Nanobody mutations against a Lactobacillaceae PRD domain-containing protein

The target, a PRD domain-containing protein from Lactobacillaceae: MSGMDEPWLTEDVQKVLREAHHQAETADALAYVFKLMRQAEIEPTELQLVILINHVSEMVDRSITGEQLPAVEPEMFAGVSPVALNIAGQLVNHLGNLSDSEKYVVSIHFETALQNS

The starting nanobody: EVQLVESGGGLVKPGGSLRLSCAASGFTLSDYVMAWFRQAPGKEREFVSAIIFIGNTKYADSVKGRFTISRDNAKNSLYLQMNSLRAEDTAVYYCARGKRSYVSPSESYYDYWGQGTLVTVSS

The two are predicted to dock like this:
């Protein structure tokens, strides 16, 4: 898959993708996420990336089924950077059919990776 | 491989303080939602507090202002500082690791648990 020719496509990452319920849609979503992170110079650790891509696979599942995350408390996401929120918003819009809670929840994955430096 | 070991429980008088510790091994604690639960005799296990990846915290209403969750990433350890203790705080306290990146009061959202540490608040 040419869109998955990324430097952090490790065996663990590939395993998560192979086990995804919607492999093609998840691969598309991951390619989009990798593009956004590269543009923002976000470099997650291998573990952070595996956790993120498992979460993205679940987001893809919910986008397809219409299942919604539980409502979240906005104060739990105080201090998440505008960069992390922007990337989260773009991902949510790309996938479609997701609740507003999805943006906040996925944003912490981008935020922790931003804080690696 | 994954282990959570609580310590710091004991007997304390009302109004007193205790600090609970949870040593984590087999994973990096700061990459997960971590929580404290408690179970009083004859009751269901209930949510006490949680800390998410970025360090933000949530508390059950019954403990807000009295309990403080914290973590030490260098020691891979989670803490619960309990102040102004009341008889109703008597319980076995458990450390738990979340399955997801958001906080839930439901114990089904947590995949690993410690053995618990007993806190007794009594005159």
């Amino acid at each position: 898959m040419s869109g998955m020719d990324e430097p952090w496509l490790t065996e663990d990452v590939q395993k998560v993708l192979r086990e995804a319920h919607h492999q093609a849609e998840t691969a598309d979503a991951l390619a989009y996420v990798f593009k956004l992170m590269r543009q923002a110079e976000i470099e997650p650790t291998e573990l952070q990336l595996v956790i993120l891509i498992n979460h993205v696979s679940e987001m893809v599942d919910r986008s397809i089924t219409g299942e919604q995350l539980p409502a979240v408390e906005p104060e739990m996401f105080a201090g998440v950077s505008p960069v992390a929120l922007n990337i989260a918003g773009q991902l949510v819009n790309h996938l479609g059919n997701l609740s507003d809670s999805e943006k906040y929840v996925v944003s912490i994955h981008f935020e922790t990776a931003l804080q690696n430096s | 491989e994954v282990q959570l070991v609580e310590s710091g429980g004991g007997l304390v008088k009302p109004g007193g303080s205790l600090r609970l510790s949870c040593a984590a091994s087999g994973f990096t604690l700061s990459d997960y939602v971590m929580a404290w639960f408690r179970q009083a005799p004859g009751k269901e296990r209930e949510f006490v507090s949680a800390i998410i990846f970025i360090g933000n915290t949530k508390y059950a209403d019954s403990v807000k202002g009295r309990f403080t969750i914290s973590r030490d990433n260098a020691k891979n350890s989670l803490y619960l500082q309990m102040n102004s203790l009341r008889a109703e705080d008597t319980a076995v306290y458990y450390c738990a690791r979340g399955k997801r990146s958001y906080v839930s009061p439901s114990e089904s959202y947590y995949d690993y648990w410690g053995q618990g540490t007993l806190v007794t608040v009594s005159s």

The site combines helical target residues, including I51, E58, V105, I108 and H109, with loop residues such as P70, E73 and A78. The nanobody meets it through its binding loops, CDR1, CDR2 and CDR3. Numbering is sequential along each chain and follows no antibody scheme. All structures and outcomes here are computed predictions about the interface, not measurements. Each candidate mutates the running best, initially the starting nanobody, and is compared with it.

1. Y102 in CDR3 rests against target L69, P70 and V105. What does the larger ring of Y102W do? Prediction: the modelled interaction is essentially unchanged, and tyrosine stays. Tryptophan keeps L69 and V105 but loses P70, while binder D31 shifts from target L47 to I51. Either aromatic seems to suit this patch.

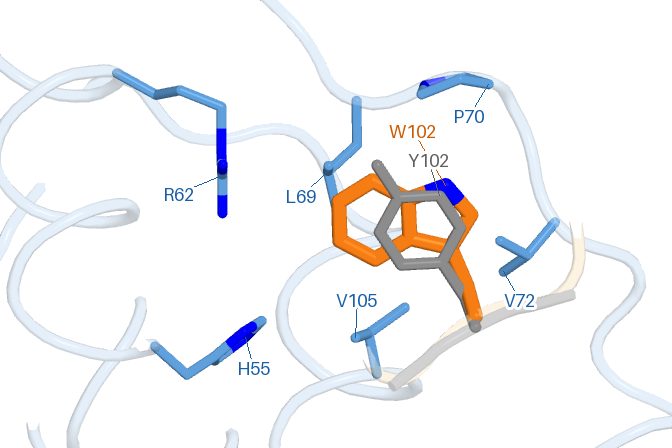
Y102W near target L69, P70 and V105, with the old side chain gray, the new one orange and target residues blue. Only one of the repeated predictions is pictured each time, with dashes for its possible hydrogen bonds; some don't hold up in repeat predictions, and the text doesn't count them.

2. I54 in CDR2 lies against target I108 and E111. How does I54F, still hydrophobic but aromatic, compare? Prediction: it is expected to reduce affinity sharply. No reliable bound arrangement emerges, perhaps because the ring fits poorly where the branched chain sits.

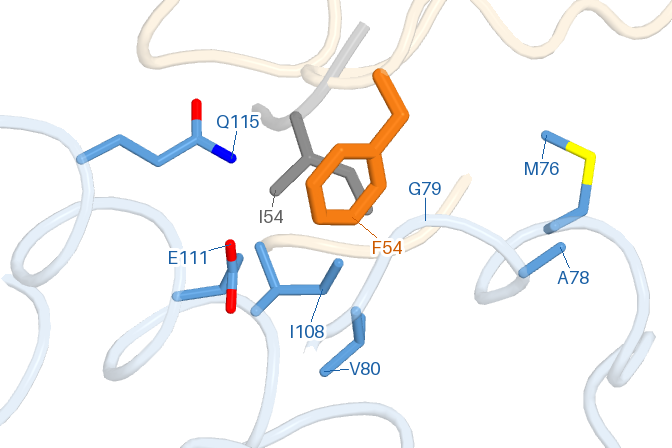
I54F near target V80, I108 and E111.

3. In CDR2, F53 touches target I51, I108, H109 and T112, while N56 hydrogen-bonds to the backbone of target M76 and A78. What follows from F53L/N56I? Prediction: the modelled interaction gets much weaker. The nanobody's placement becomes uncertain. Isoleucine's side chain cannot make those hydrogen bonds, a plausible cost, but neither mutation is tested alone.

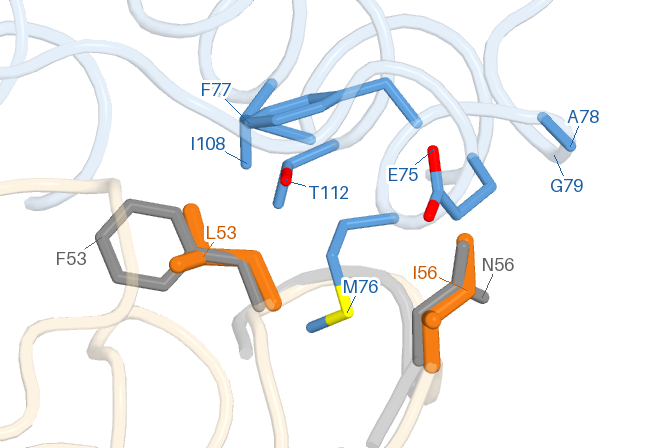
F53L/N56I near target M76, A78, I108 and T112.

4. Y109 in CDR3 only grazes target P70. Does Y109I matter? Prediction: the candidate performs about the same in silico and is not kept. Isoleucine makes no lasting target contact, suggesting that the ring contributes little.

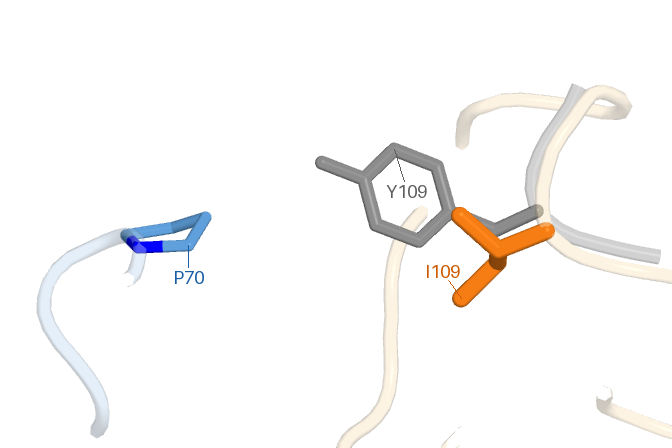
Y109I beside target P70.

5. Binder F53 sits against the helical surface around target I108, and binder Y102 against target L69, P70 and V105. What about F53K/Y102W? Prediction: the pair is expected to hurt greatly. Its contacts cannot be assigned with confidence. Since Y102W alone is neutral, suspicion falls on the lysine, which would bring charge onto a largely nonpolar patch.

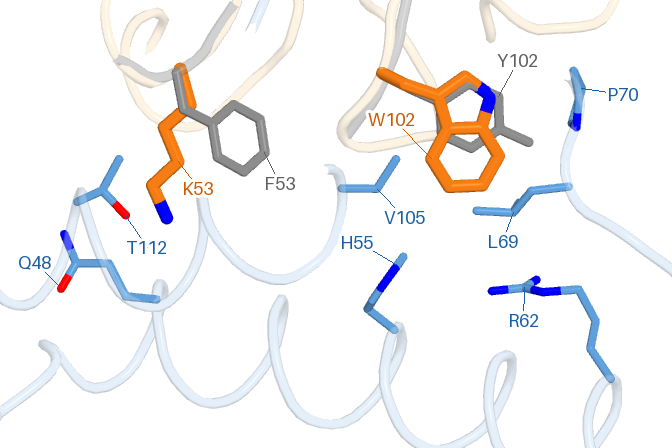
F53K/Y102W laid onto the earlier design's pose, near target Q48, L69, P70, V105 and T112.

6. K58 in CDR2 forms a salt bridge with target E73, and R100 in CDR3 forms another with target E58. How does K58R/R100Y fare? Prediction: it underperforms badly in silico. No dependable complex is obtained. Arginine preserves the charge at binder position 58, whereas tyrosine removes it at 100, making R100Y the likelier cause, though the pair cannot settle that.

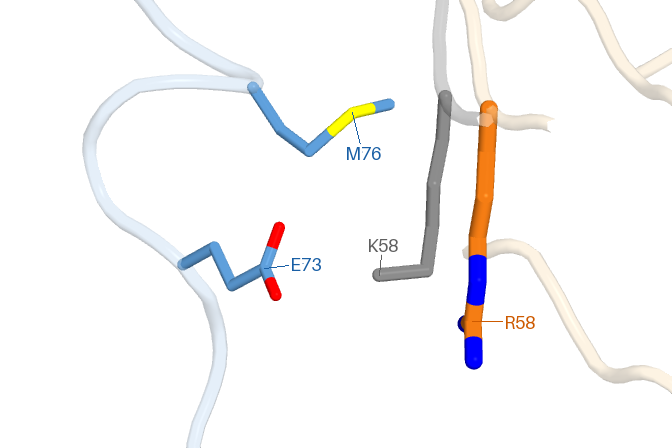
K58R near target E73 and M76.

7. What happens with R100S alone, which replaces the arginine paired with target E58 by a short, neutral side chain? Prediction: a large drop in affinity is expected. The binding geometry is again unresolved. Both replacements at this position remove the positive charge, which suggests that the salt bridge is an anchor.

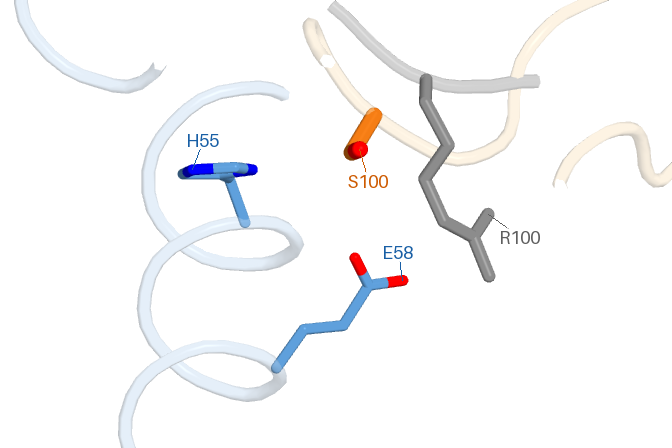
R100S near target H55 and E58.

8. Binder F53 spans target I51, I108, H109 and T112. Where does the compact ring of F53P lead? Prediction: the modelled interaction gets stronger, and F53P enters the running best. Proline touches only I108, but binder I54 gains target F77, and binder S101 gains a hydrogen bond to the backbone of target V105. Binder D31 trades target L47 for a hydrogen bond to Q48. A smaller, more rigid residue may let its neighbours settle more favourably.

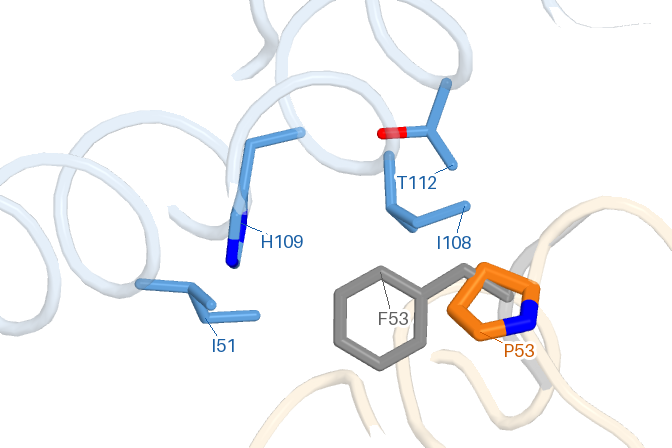
F53P near target I51, I108, H109 and T112.

9. Binder Y102 lies on the patch around target P70 and V105. What does an acid do there, in Y102E? Prediction: it is expected to hurt severely. No trustworthy placement results. With tyrosine and tryptophan both tolerated, this nonpolar patch probably prefers a broad ring to a charge that would have to shed water.

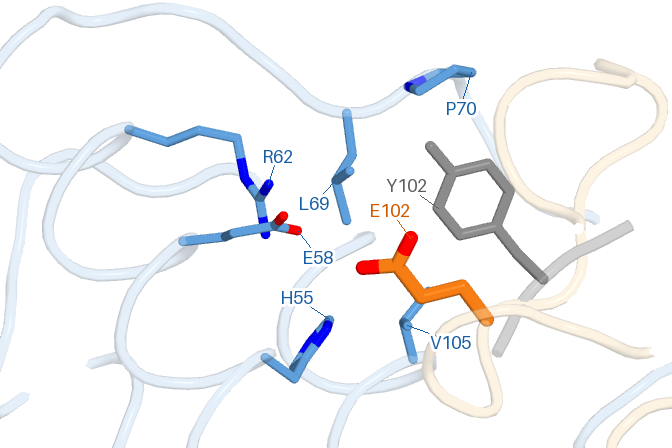
Y102E near target L69, P70 and V105.

10. Binder I54 now touches target F77 as well as I108 and E111. How does I54Y do in this setting? Prediction: the modelled interaction becomes far weaker. The complex is too uncertain to read, but the parallel with phenylalanine points to a poor fit for aromatic rings.

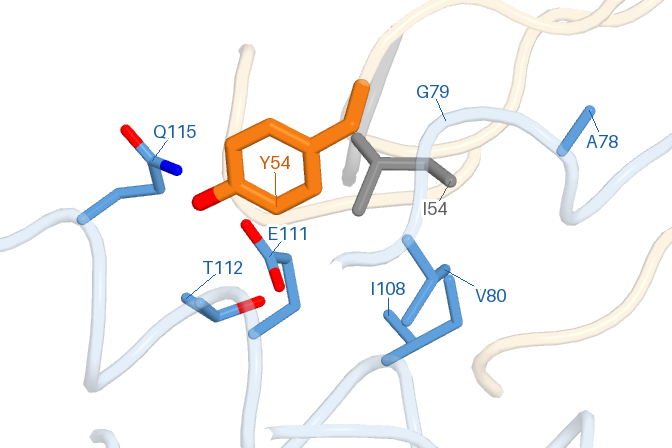
I54Y near target V80, I108 and E111.

11. And I54Q, which offers the same target residues, F77, I108 and E111, a flexible polar chain? Prediction: the candidate falls far short of the running best in silico. It too lacks a credible bound arrangement. Ring bulk cannot explain this one, so the position seems to need both isoleucine's compact shape and its nonpolar character.

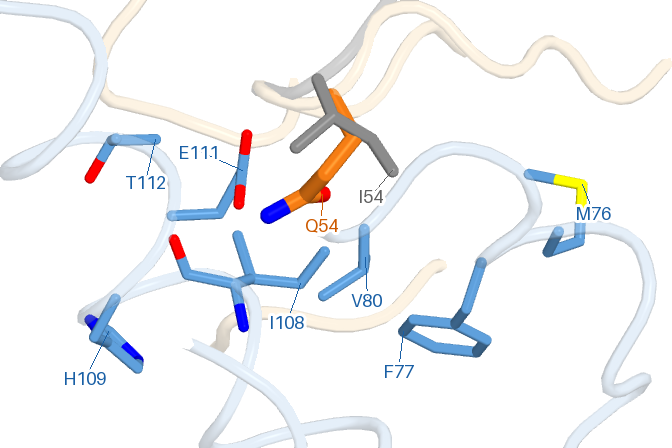
I54Q laid onto the earlier design's pose, near target F77, I108 and E111.

12. S106 in CDR3 has no persistent contact with the target. What comes of S106D? Prediction: it is expected to enhance affinity and is carried forward. Aspartate finds no steady partner either, so the contacts do not explain the gain.

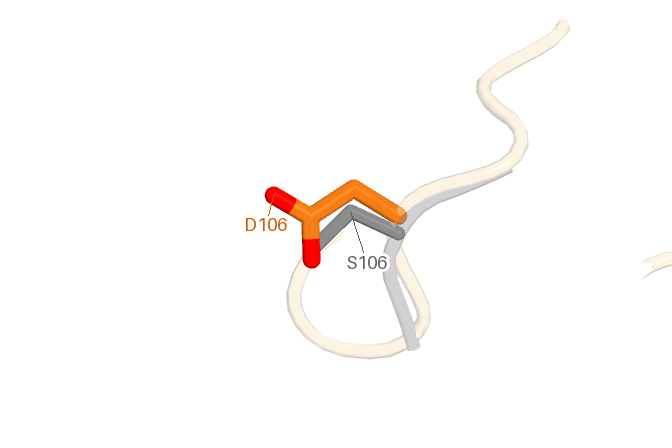
S106D, with no target residue close enough to be drawn.

13. D31 in CDR1 hydrogen-bonds to target Q48. S101 in CDR3 touches target I108 and H109, hydrogen-bonding to H109 and the V105 backbone. What is the effect of D31S/S101D? Prediction: the modelled interaction weakens greatly. S31 only brushes target L47 and I51. D101 hydrogen-bonds to target H55 and H109 but loses V105 and I108, and binder I54 loses target F77. Burying a charge may cost more than the new bond returns, although either mutation could be responsible.

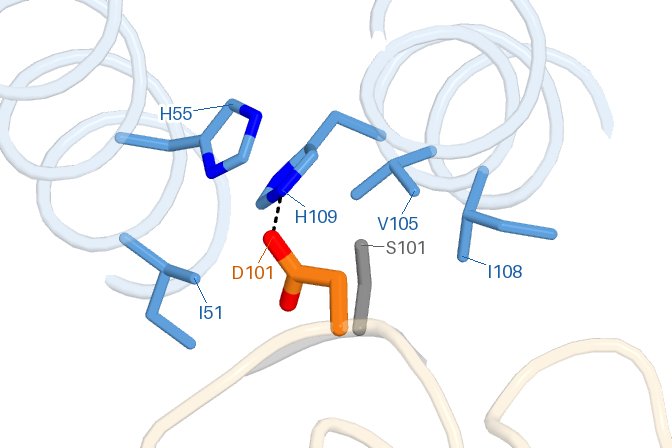
S101D near target H55, V105, I108 and H109.

14. Suppose binder S101, beside target V105, I108 and H109, becomes large and nonpolar. How does S101F fare? Prediction: affinity is expected to fall steeply. The nanobody cannot be placed with confidence, and crowding against the target helix is a likely reason.

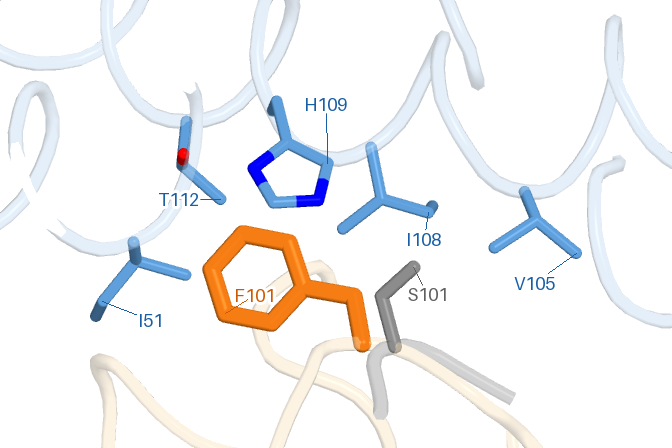
S101F near target V105, I108 and H109.

15. Binder N56 leans on target M76 and hydrogen-bonds to the backbone of M76 and A78. What does N56Y bring? Prediction: it underperforms by a wide margin in silico. No clear binding mode remains. Tyrosine can hydrogen-bond too, but its long ring probably cannot reproduce the geometry of the short amide.

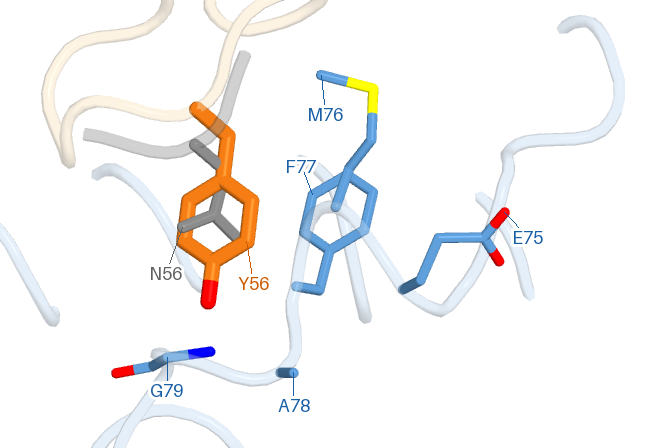
N56Y near target M76, F77 and A78.

16. Binder D31 hydrogen-bonds to target Q48, and binder S101 to target H109 and the V105 backbone. What if both turn nonpolar, in D31L/S101A? Prediction: the pair is expected to help and joins the running best. L31 nestles against target L47, Q48 and I51, while A101 keeps target I108 without serine's hydrogen bonds. Binder R100 also comes close to the like charge of target R62. Added hydrophobic packing may outweigh these costs, but neither mutation can be credited separately.

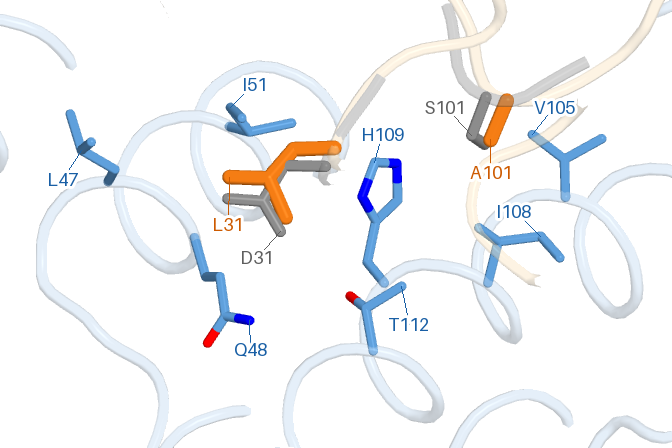
D31L/S101A near target L47, Q48, I51, I108 and H109.

17. Binder A101 touches only target I108. How does the somewhat larger side chain of A101V compare? Prediction: the modelled interaction gets weaker, so alanine stays. Valine reaches target V105 and H109 as well as I108. In a tight space, those extra contacts may reflect crowding, consistent with the result for phenylalanine.

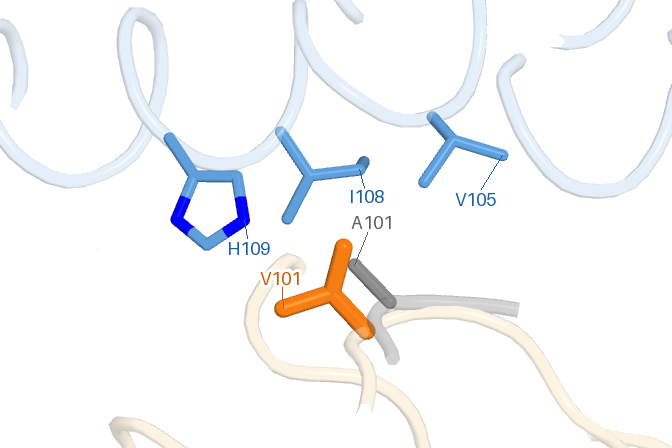
A101V near target V105, I108 and H109.

18. Binder Y109 still just skims target P70. What does Y109D do? Prediction: it outperforms the running best in silico and is kept. Aspartate holds no stable target contact, leaving the gain without a direct structural explanation. Since Y109I is neutral on an earlier background, charge or polarity may matter more than removing the ring.

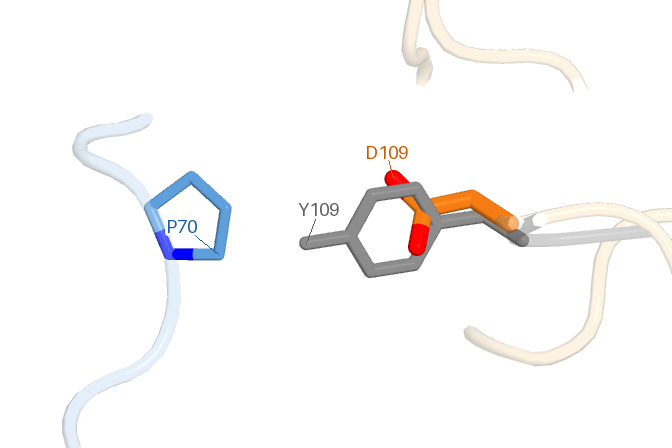
Y109D beside target P70.

The best design overall carries D31L/F53P/S101A/S106D/Y109D. Its interface is confidently predicted, and its modelled interaction is much stronger than that of the starting nanobody.

Its sequence: EVQLVESGGGLVKPGGSLRLSCAASGFTLSLYVMAWFRQAPGKEREFVSAIIPIGNTKYADSVKGRFTISRDNAKNSLYLQMNSLRAEDTAVYYCARGKRAYVSPDESDYDYWGQGTLVTVSS

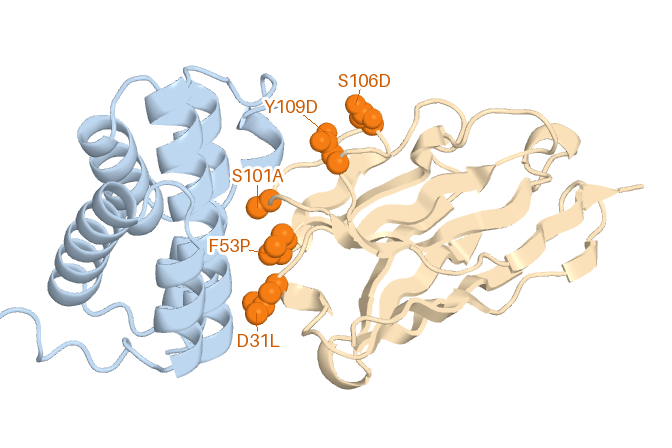
The final complex, with the target pale blue, the binder pale orange and the side chains that differ from the start as orange spheres.

What does this target want from a binder? The predictions favor compact, nonpolar side chains around target I108, supplied by binder P53, I54 and A101. Around them, they favor an aromatic at binder position 102 against target V105, the amide of binder N56 at the backbone of target M76 and A78, and the positive charge of binder R100 at target E58. Binder K58 pairs with target E73, and binder L31 covers target L47 and I51, though neither is tested alone. Aspartates at binder positions 106 and 109 are favored without steady contact.

On the binder, the predictions argue against aromatic rings or glutamine at 54, side chains bulkier than alanine or serine at 101, glutamate at 102, probably lysine at 53, and giving up N56 or R100. Across these candidates, a side chain's fit appears to matter more than how many target residues it touches.